A glutamate on a strand of the target, a DUF2147 domain-containing protein from Hyphomicrobiales, marked the site studied here. In the starting design, a 116-residue nanobody (VHH), two tyrosines and an arginine converged on this one acidic side chain. All structures were modeled, and the effects on binding are computed estimates that have not been tested by experiment.

Target sequence: MKKIASTMIAIGLLLPGTALSQSTSSILPVLNGAYAPAEGGCEAAAAAFIYVEDKGIGANKTAGKVLSVKRDGGSFILDVLWIEAGSDEADGDRDTVRIDVKDDRSFFFSNTASKKTLMRWCS

Starting nanobody sequence: QLQLVESGGGLVQAGGSLRLSCTASGSTYAMGWFRQGPGKEREFVAYINLYYGDTYYADSVKGRFTISRDNAKNTLYLQMNSLKSEDTAVYYCAAGPGRVSPGYVWGKGTRVTVSS

The two are predicted to dock like this:
Amino acid sequence: MKKIASTMIAIGLLLPGTALSQSTSSILPVLNGAYAPAEGGCEAAAAAFIYVEDKGIGANKTAGKVLSVKRDGGSFILDVLWIEAGSDEADGDRDTVRIDVKDDRSFFFSNTASKKTLMRWCS
Amino acid sequence: QLQLVESGGGLVQAGGSLRLSCTASGSTYAMGWFRQGPGKEREFVAYINLYYGDTYYADSVKGRFTISRDNAKNTLYLQMNSLKSEDTAVYYCAAGPGRVSPGYVWGKGTRVTVSS
């Protein structure tokens, strides 16, 4: 019988204060990465994803430059310029995005075009 | 408020074909099909980005199903060929009403039953 469990315990005890798995965004208290609507799961079409980056957010083929962040408790109000792939920043679309953080891997997303949607981290 | 109405479901024999339609009451950025089989969770089938024209398919339907649209009629189609019993499900139309709109607006669904 192999003792994989002993190795796992030692790893868990030896990594206090060192985060080697995933980085947290500098603008939102959530992991960087791809988030999908909870209702569709992580197999959802890419058009439904929101990407969280260190200093920005994104959608399918669209970069979101965060111009400002206003914090209201667990909520974050982002002034975003959406720039489609291949487009100039001057052609970007202004939007107000609300992020209601649930935990470090999930949040509610809403903006002018969408209702409040639970998003979950996929990768 | 955006509304989606599916049609074209029905009973079909295995190996047969069926075409589903979904008409949107307003502008959409992307549209797609999900399905829910008996005792299963809703799963992705196919989608099309209406701005870029990109299409995506679940592996289980690649080569058998074709998604297409008629922009003038705001109508999405799913051509389903070589149908199998495991394709039996309620098929839901879904739409993203804006480019950066991660939630879905859902239709009420249309039932497809594939008999052996």
């Amino acid at each position: 019988m192999k003792k994989i469990a002993s190795t796992m315990i030692a790893i868990g005890l030896l990594l206090p204060g060192t985060a080697l798995s995933q980085s947290t965004s500098s603008i939102l208290p959530v992991l960087n990465g791809a988030y999908a609507p909870a209702e569709g799961g992580c197999e959802a079409a890419a058009a439904a994803f929101i990407y969280v980056e260190d200093k920005g957010i994104g959608a399918n083929k669209t970069a979101g430059k965060v111009l400002s962040v206003k914090r209201d408790g667990g909520s974050f109000i982002l002034d975003v310029l959406w720039i489609e792939a291949g487009s100039d920043e001057a052609d970007g679309d202004r939007d107000t995005v609300r992020i209601d953080v649930k935990d470090d891997r999930s949040f509610f997303f809403s903006n002018t075009a969408s209702k409040k949607t639970l998003m979950r981290w996929c990768s | 408020q955006l509304q989606l109405v599916e049609s074209g479901g029905g009973l079909v024999q295995a190996g047969g074909s069926l075409r589903l339609s979904c008409t949107a009451s307003g502008s959409t950025y992307a549209m797609g099909w999900f399905r829910q089989g008996p005792g299963k969770e809703r799963e992705f089938v196919a989608y099309i980005n209406l701005y870029y024209g990109d299409t995506y398919y679940a592996d289980s339907v690649k080569g058998r199903f074709t998604i297409s649209r008629d922009n003038a009629k705001n109508t999405l189609y799913l051509q389903m060929n070589s149908l199998k019993s495991e394709d039996t499900a309620v098929y839901y139309c879904a739409a993203g009403p804006g480019r950066v709109s991660p939630g879905y607006v859902w239709g009420k669904g249309t039932r497809v039953t594939v008999s052996s």

Residues are numbered sequentially along each chain, not by an antibody scheme. The glutamate, target E84, accepted hydrogen bonds from binder Y51 and Y52 and formed a salt bridge with binder R99. Binder V100 and P102 lay on a largely hydrophobic strand surface that included target I50, W82, F109 and M119, while binder Y104 and W106 met target P37 and E39, respectively. This nanobody was the first working design, the reference that each variant was built from and compared with.

In trial 1, Y51F lowered predicted affinity. Binder Y51 had rested against target E84 and donated a hydrogen bond to it. Phenylalanine keeps the ring but lacks the hydroxyl, which may account for the loss, although the variant could not be placed reliably on the target.

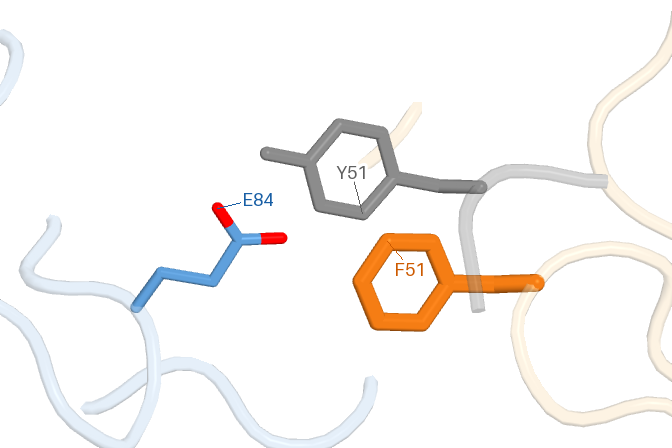
Y51F beside target E84, with the old side chain in gray, the new one in orange and the target in blue. Each close-up shows one of several predicted models, with close polar atoms joined by dashes; the text goes by what most predictions agree on, which may be fewer bonds.

Trial 2 introduced G96N, and computed binding went up sharply. Binder G96 had made no lasting contact, and the asparagine only grazed target A47 and A48, too little to explain so large a gain. Replacing a flexible glycine may have steadied the loop that carries binder R99, V100 and P102. G96N entered the working design.

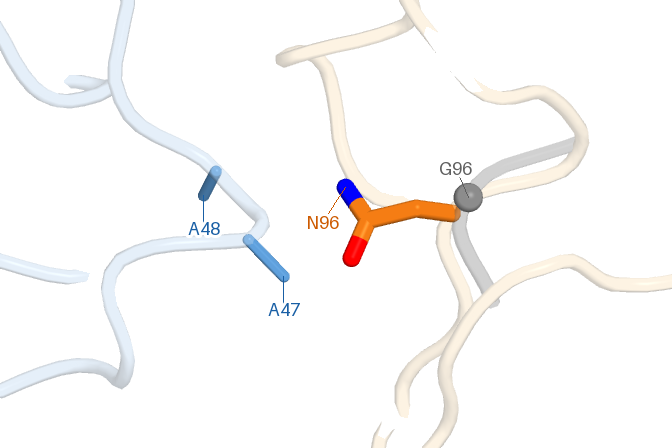
G96N with target A47 and A48.

With Y104A in trial 3, predicted affinity fell steeply. The ring of binder Y104 had packed against target P37 and A48, whereas alanine held no steady contact, and binder W106 also lost its packing on target E39. Contacts gained elsewhere, including a salt bridge from binder R42 to target E39, did not compensate. These small nonpolar target residues appeared to need a large side chain to cover them.

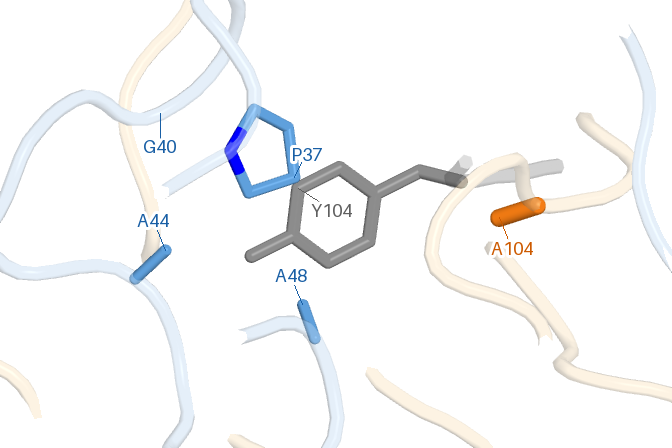
Y104A with target P37, G40, A44 and A48.

R99W, in trial 4, was strongly disfavored by the calculation. Binder R99 had lain against target T62 and formed salt bridges with target E84 and D93. No dependable model of the new complex emerged, but a bulky, neutral indole cannot pair with carboxylates as arginine does, a likely source of the penalty.

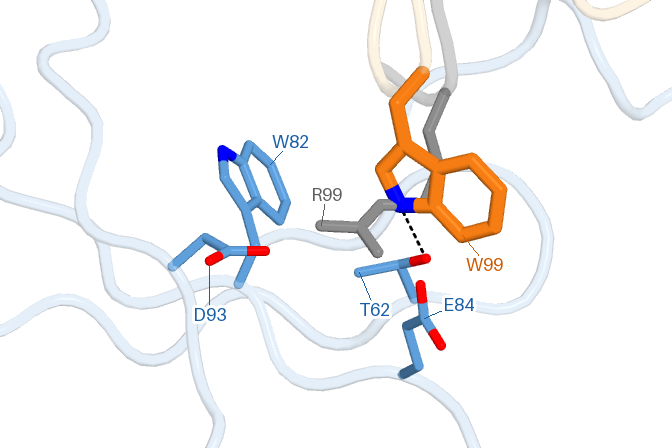
R99W with target T62, W82, E84 and D93.

Trial 5 tested Y104W, and computed binding went down. Tryptophan packed on the same target residues as tyrosine, P37 and A48, so the contacts did not explain the decline. The loss was smaller than with alanine, suggesting that aromatic bulk was useful here and that tyrosine had the better shape.

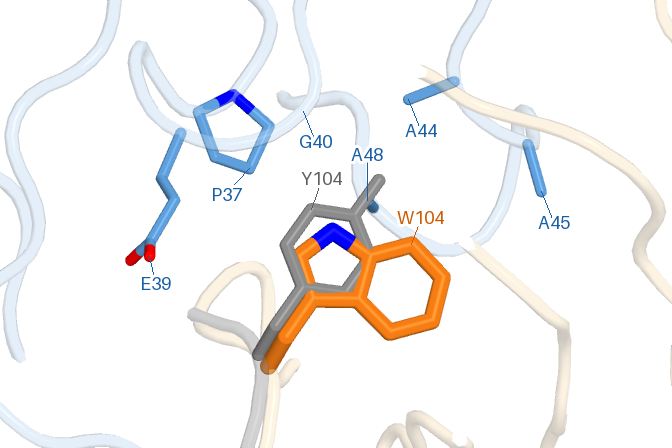
Y104W with target P37, E39, G40, A44, A45 and A48.

The change in trial 6, Y52I, was predicted to be harmful. Isoleucine preserved the packing on target K61 but could not supply the tyrosine's hydrogen bond to target E84, and binder R99 lost its contact with target T62. Nonpolar packing alone seemed insufficient at this position.

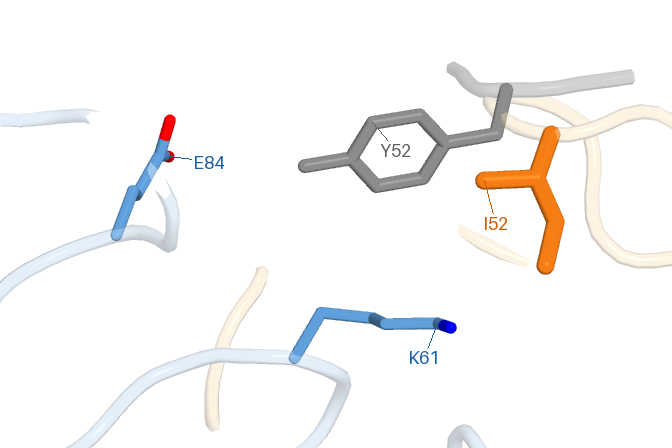
Y52I with target K61 and E84.

Trial 7 combined Y51W/N96D, and predicted affinity fell markedly. In the working design, binder Y51 only brushed target E84, as binder N96 did target A47 and A48, and the variant's position on the target was uncertain. A larger ring at 51 or a new negative charge at 96 could have been responsible, but neither change was tested alone.

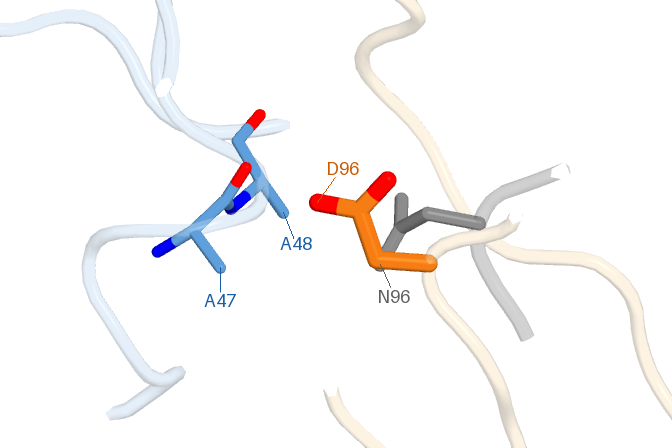
N96D with target A47 and A48.

Computed binding also went far down with R99Y/S101G in trial 8. The pair removed the arginine that bridged to target E84 and D93 and the serine that hydrogen-bonded to the backbone of target A113, and it gave no trustworthy bound arrangement. The result agreed with trial 4 in suggesting a need for positive charge at binder position 99, though the glycine may have contributed.

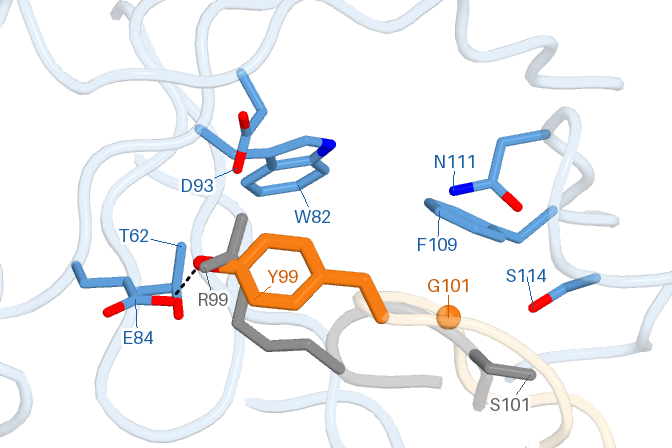
R99Y/S101G with target T62, W82, E84, D93, F109, N111 and S114.

In trial 9, A30I was disfavored by the calculation. Binder A30 had scarcely reached target A47, and isoleucine packed against it. The added contact did not account for the decline, although a branched side chain may have been hard to fit among neighboring binder residues.

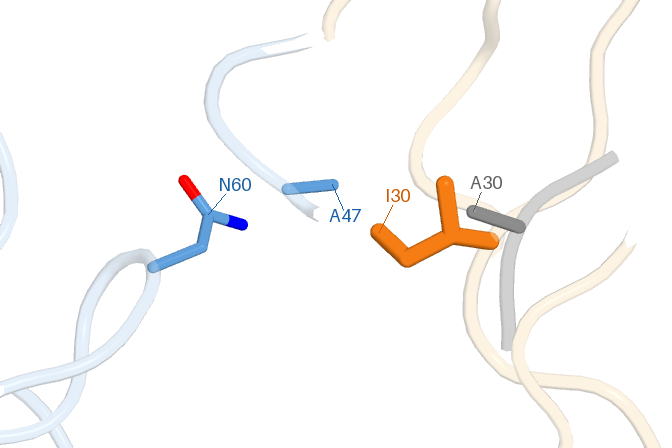
A30I with target A47 and N60.

Y56F/S101K, in trial 10, was predicted to be very harmful. Binder Y56 had made only glancing contact with target A45, while binder S101 had hydrogen-bonded to the backbone of target A113. The new contacts could not be assigned with confidence. Both variants that replaced S101 fared badly, hinting that a small hydroxyl suited this target loop, but each carried a second change.

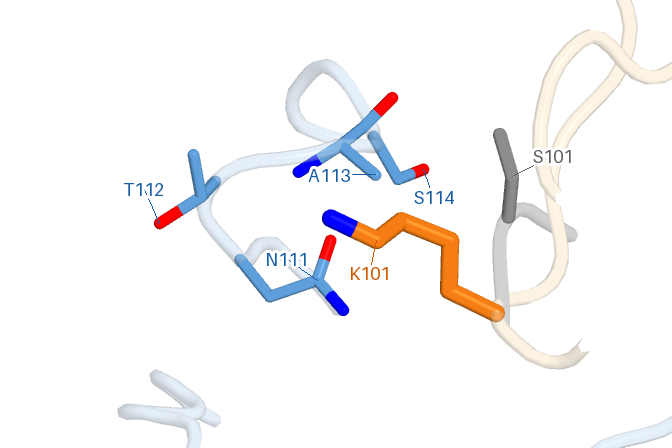
S101K, with the variant laid onto the earlier design's pose, beside target N111, T112, A113 and S114.

Trial 11 made the change Y52R, and predicted affinity fell by a wide margin. Binder Y52 had packed on target K61 and hydrogen-bonded to target E84, whereas the arginine variant found no well-defined placement. Arginine could in principle pair with E84, but it would also bring positive charge near K61, which may be why it fared worse than isoleucine.

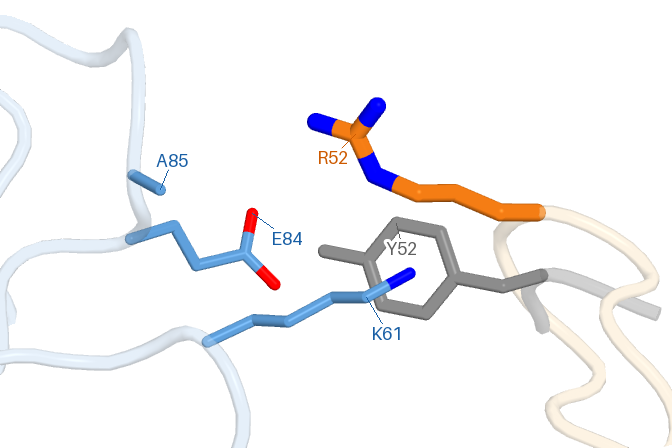
Y52R with target K61, E84 and A85.

With A30K in trial 12, computed binding went down. The lysine packed on target A47 and hydrogen-bonded to its backbone, where alanine had hardly made contact. Binder F44 gained packing on target A45, while binder R99 lost it on target T62. As with isoleucine, more contact came with a poorer result, suggesting that binder position 30 was better left small.

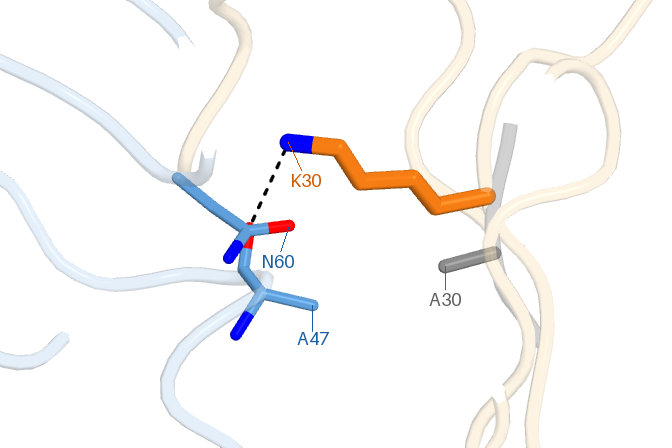
A30K with target A47 and N60.

In trial 13, Y29Q/Y56M was heavily disfavored by the calculation. Before and after, binder position 29 made only marginal contact with target N60, and position 56 with target A45. The contacts therefore offered no explanation, and the loss could not be assigned to either change.

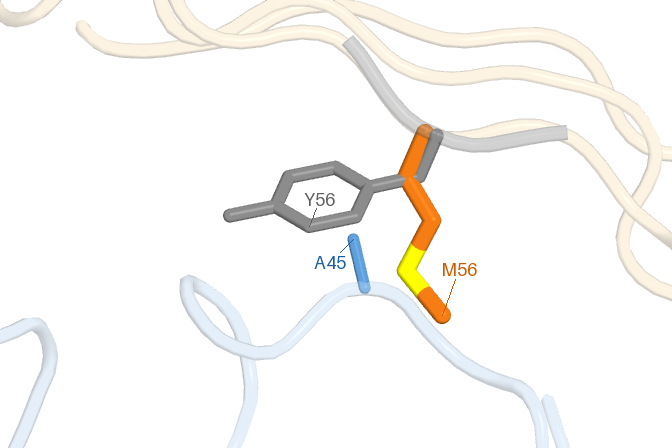
Y56M with target A45.

Trial 14 paired P97T/G103E, and predicted affinity rose. Binder position 97 had no persistent target contact as either proline or threonine. Binder G103 had only skimmed target S114 and T117, whereas glutamate packed on target K115 and hydrogen-bonded to its backbone. This hold on a lysine-bearing loop was a plausible source of the gain, but an effect of P97T on the binder's own loop could not be excluded. Both changes joined G96N in the working design.

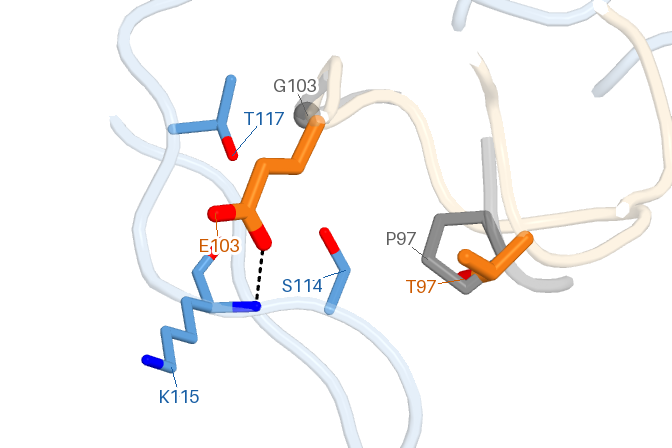
P97T/G103E with target S114, K115 and T117.

E103Y followed in trial 15, and computed binding went up. Tyrosine kept the packing on target K115, and a hydrogen bond from its own backbone to target S114 replaced the one to the K115 backbone. A negative charge thus appeared unnecessary, perhaps because an aromatic ring can lie well along a lysine side chain. Y103 was carried forward.

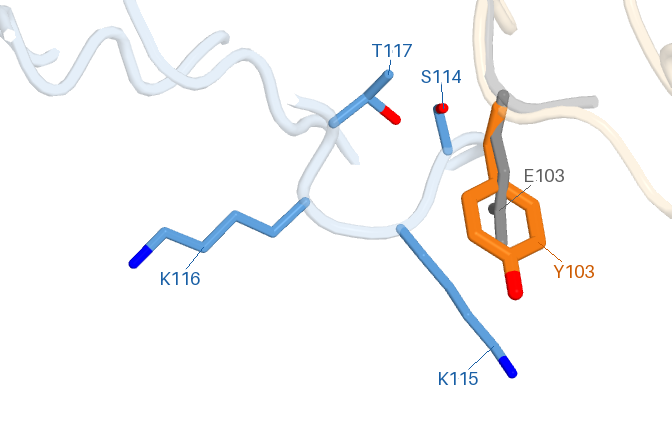
E103Y with target S114, K115, K116 and T117.

In trial 16, G98K was predicted to be harmful. Binder G98 had no stable target contact, and lysine added packing on target A113. However, binder N49 lost a hydrogen bond to target N60, and binder V100 lost its packing on target F109. The new contact may have come at the cost of a shift in how the binder sat.

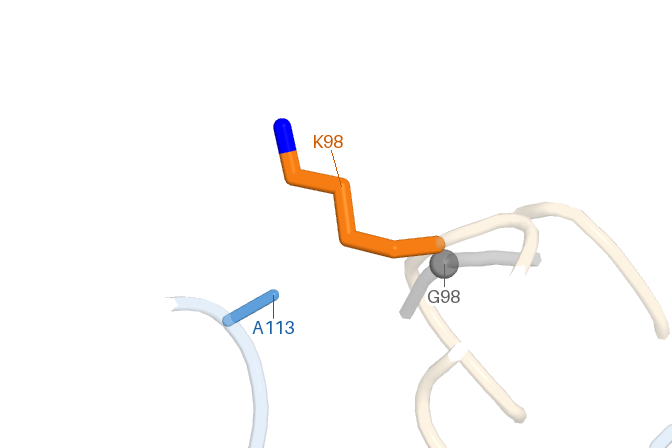
G98K with target A113.

The best design of the series was that of trial 15, which differed from the start by G96N/P97T/G103Y. Its predicted affinity was far above that of the starting design, and its interface was modeled with confidence.

Final nanobody sequence: QLQLVESGGGLVQAGGSLRLSCTASGSTYAMGWFRQGPGKEREFVAYINLYYGDTYYADSVKGRFTISRDNAKNTLYLQMNSLKSEDTAVYYCAANTGRVSPYYVWGKGTRVTVSS

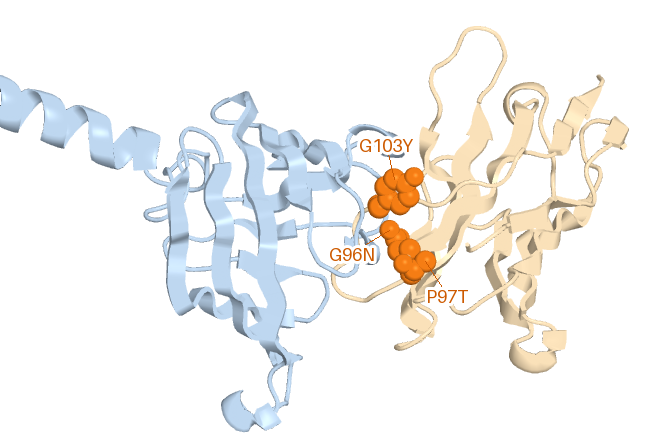
The whole final complex, with the target in pale blue, the binder in pale orange and the side chains of G96N/P97T/G103Y as orange spheres.

Overall, the predictions favored a binder that met target E84 with an arginine at 99 and a hydrogen-bonding tyrosine at 52, covered target P37 and A48 with a tyrosine at 104, and laid a tyrosine at 103 against target K115. They also preferred asparagine to glycine at binder position 96 and tyrosine to phenylalanine at 51. Binder V100 and P102 on the hydrophobic strands, D54 opposite target K61 and W106 on target E39 were also part of the modeled interface, though none was varied. The calculation disfavored neutral aromatics at binder position 99, the tested replacements for Y52 and Y104, and larger side chains at 30 and 98, even when these added contacts. On the weaker evidence of paired changes, it also favored keeping binder Y29, Y56 and S101.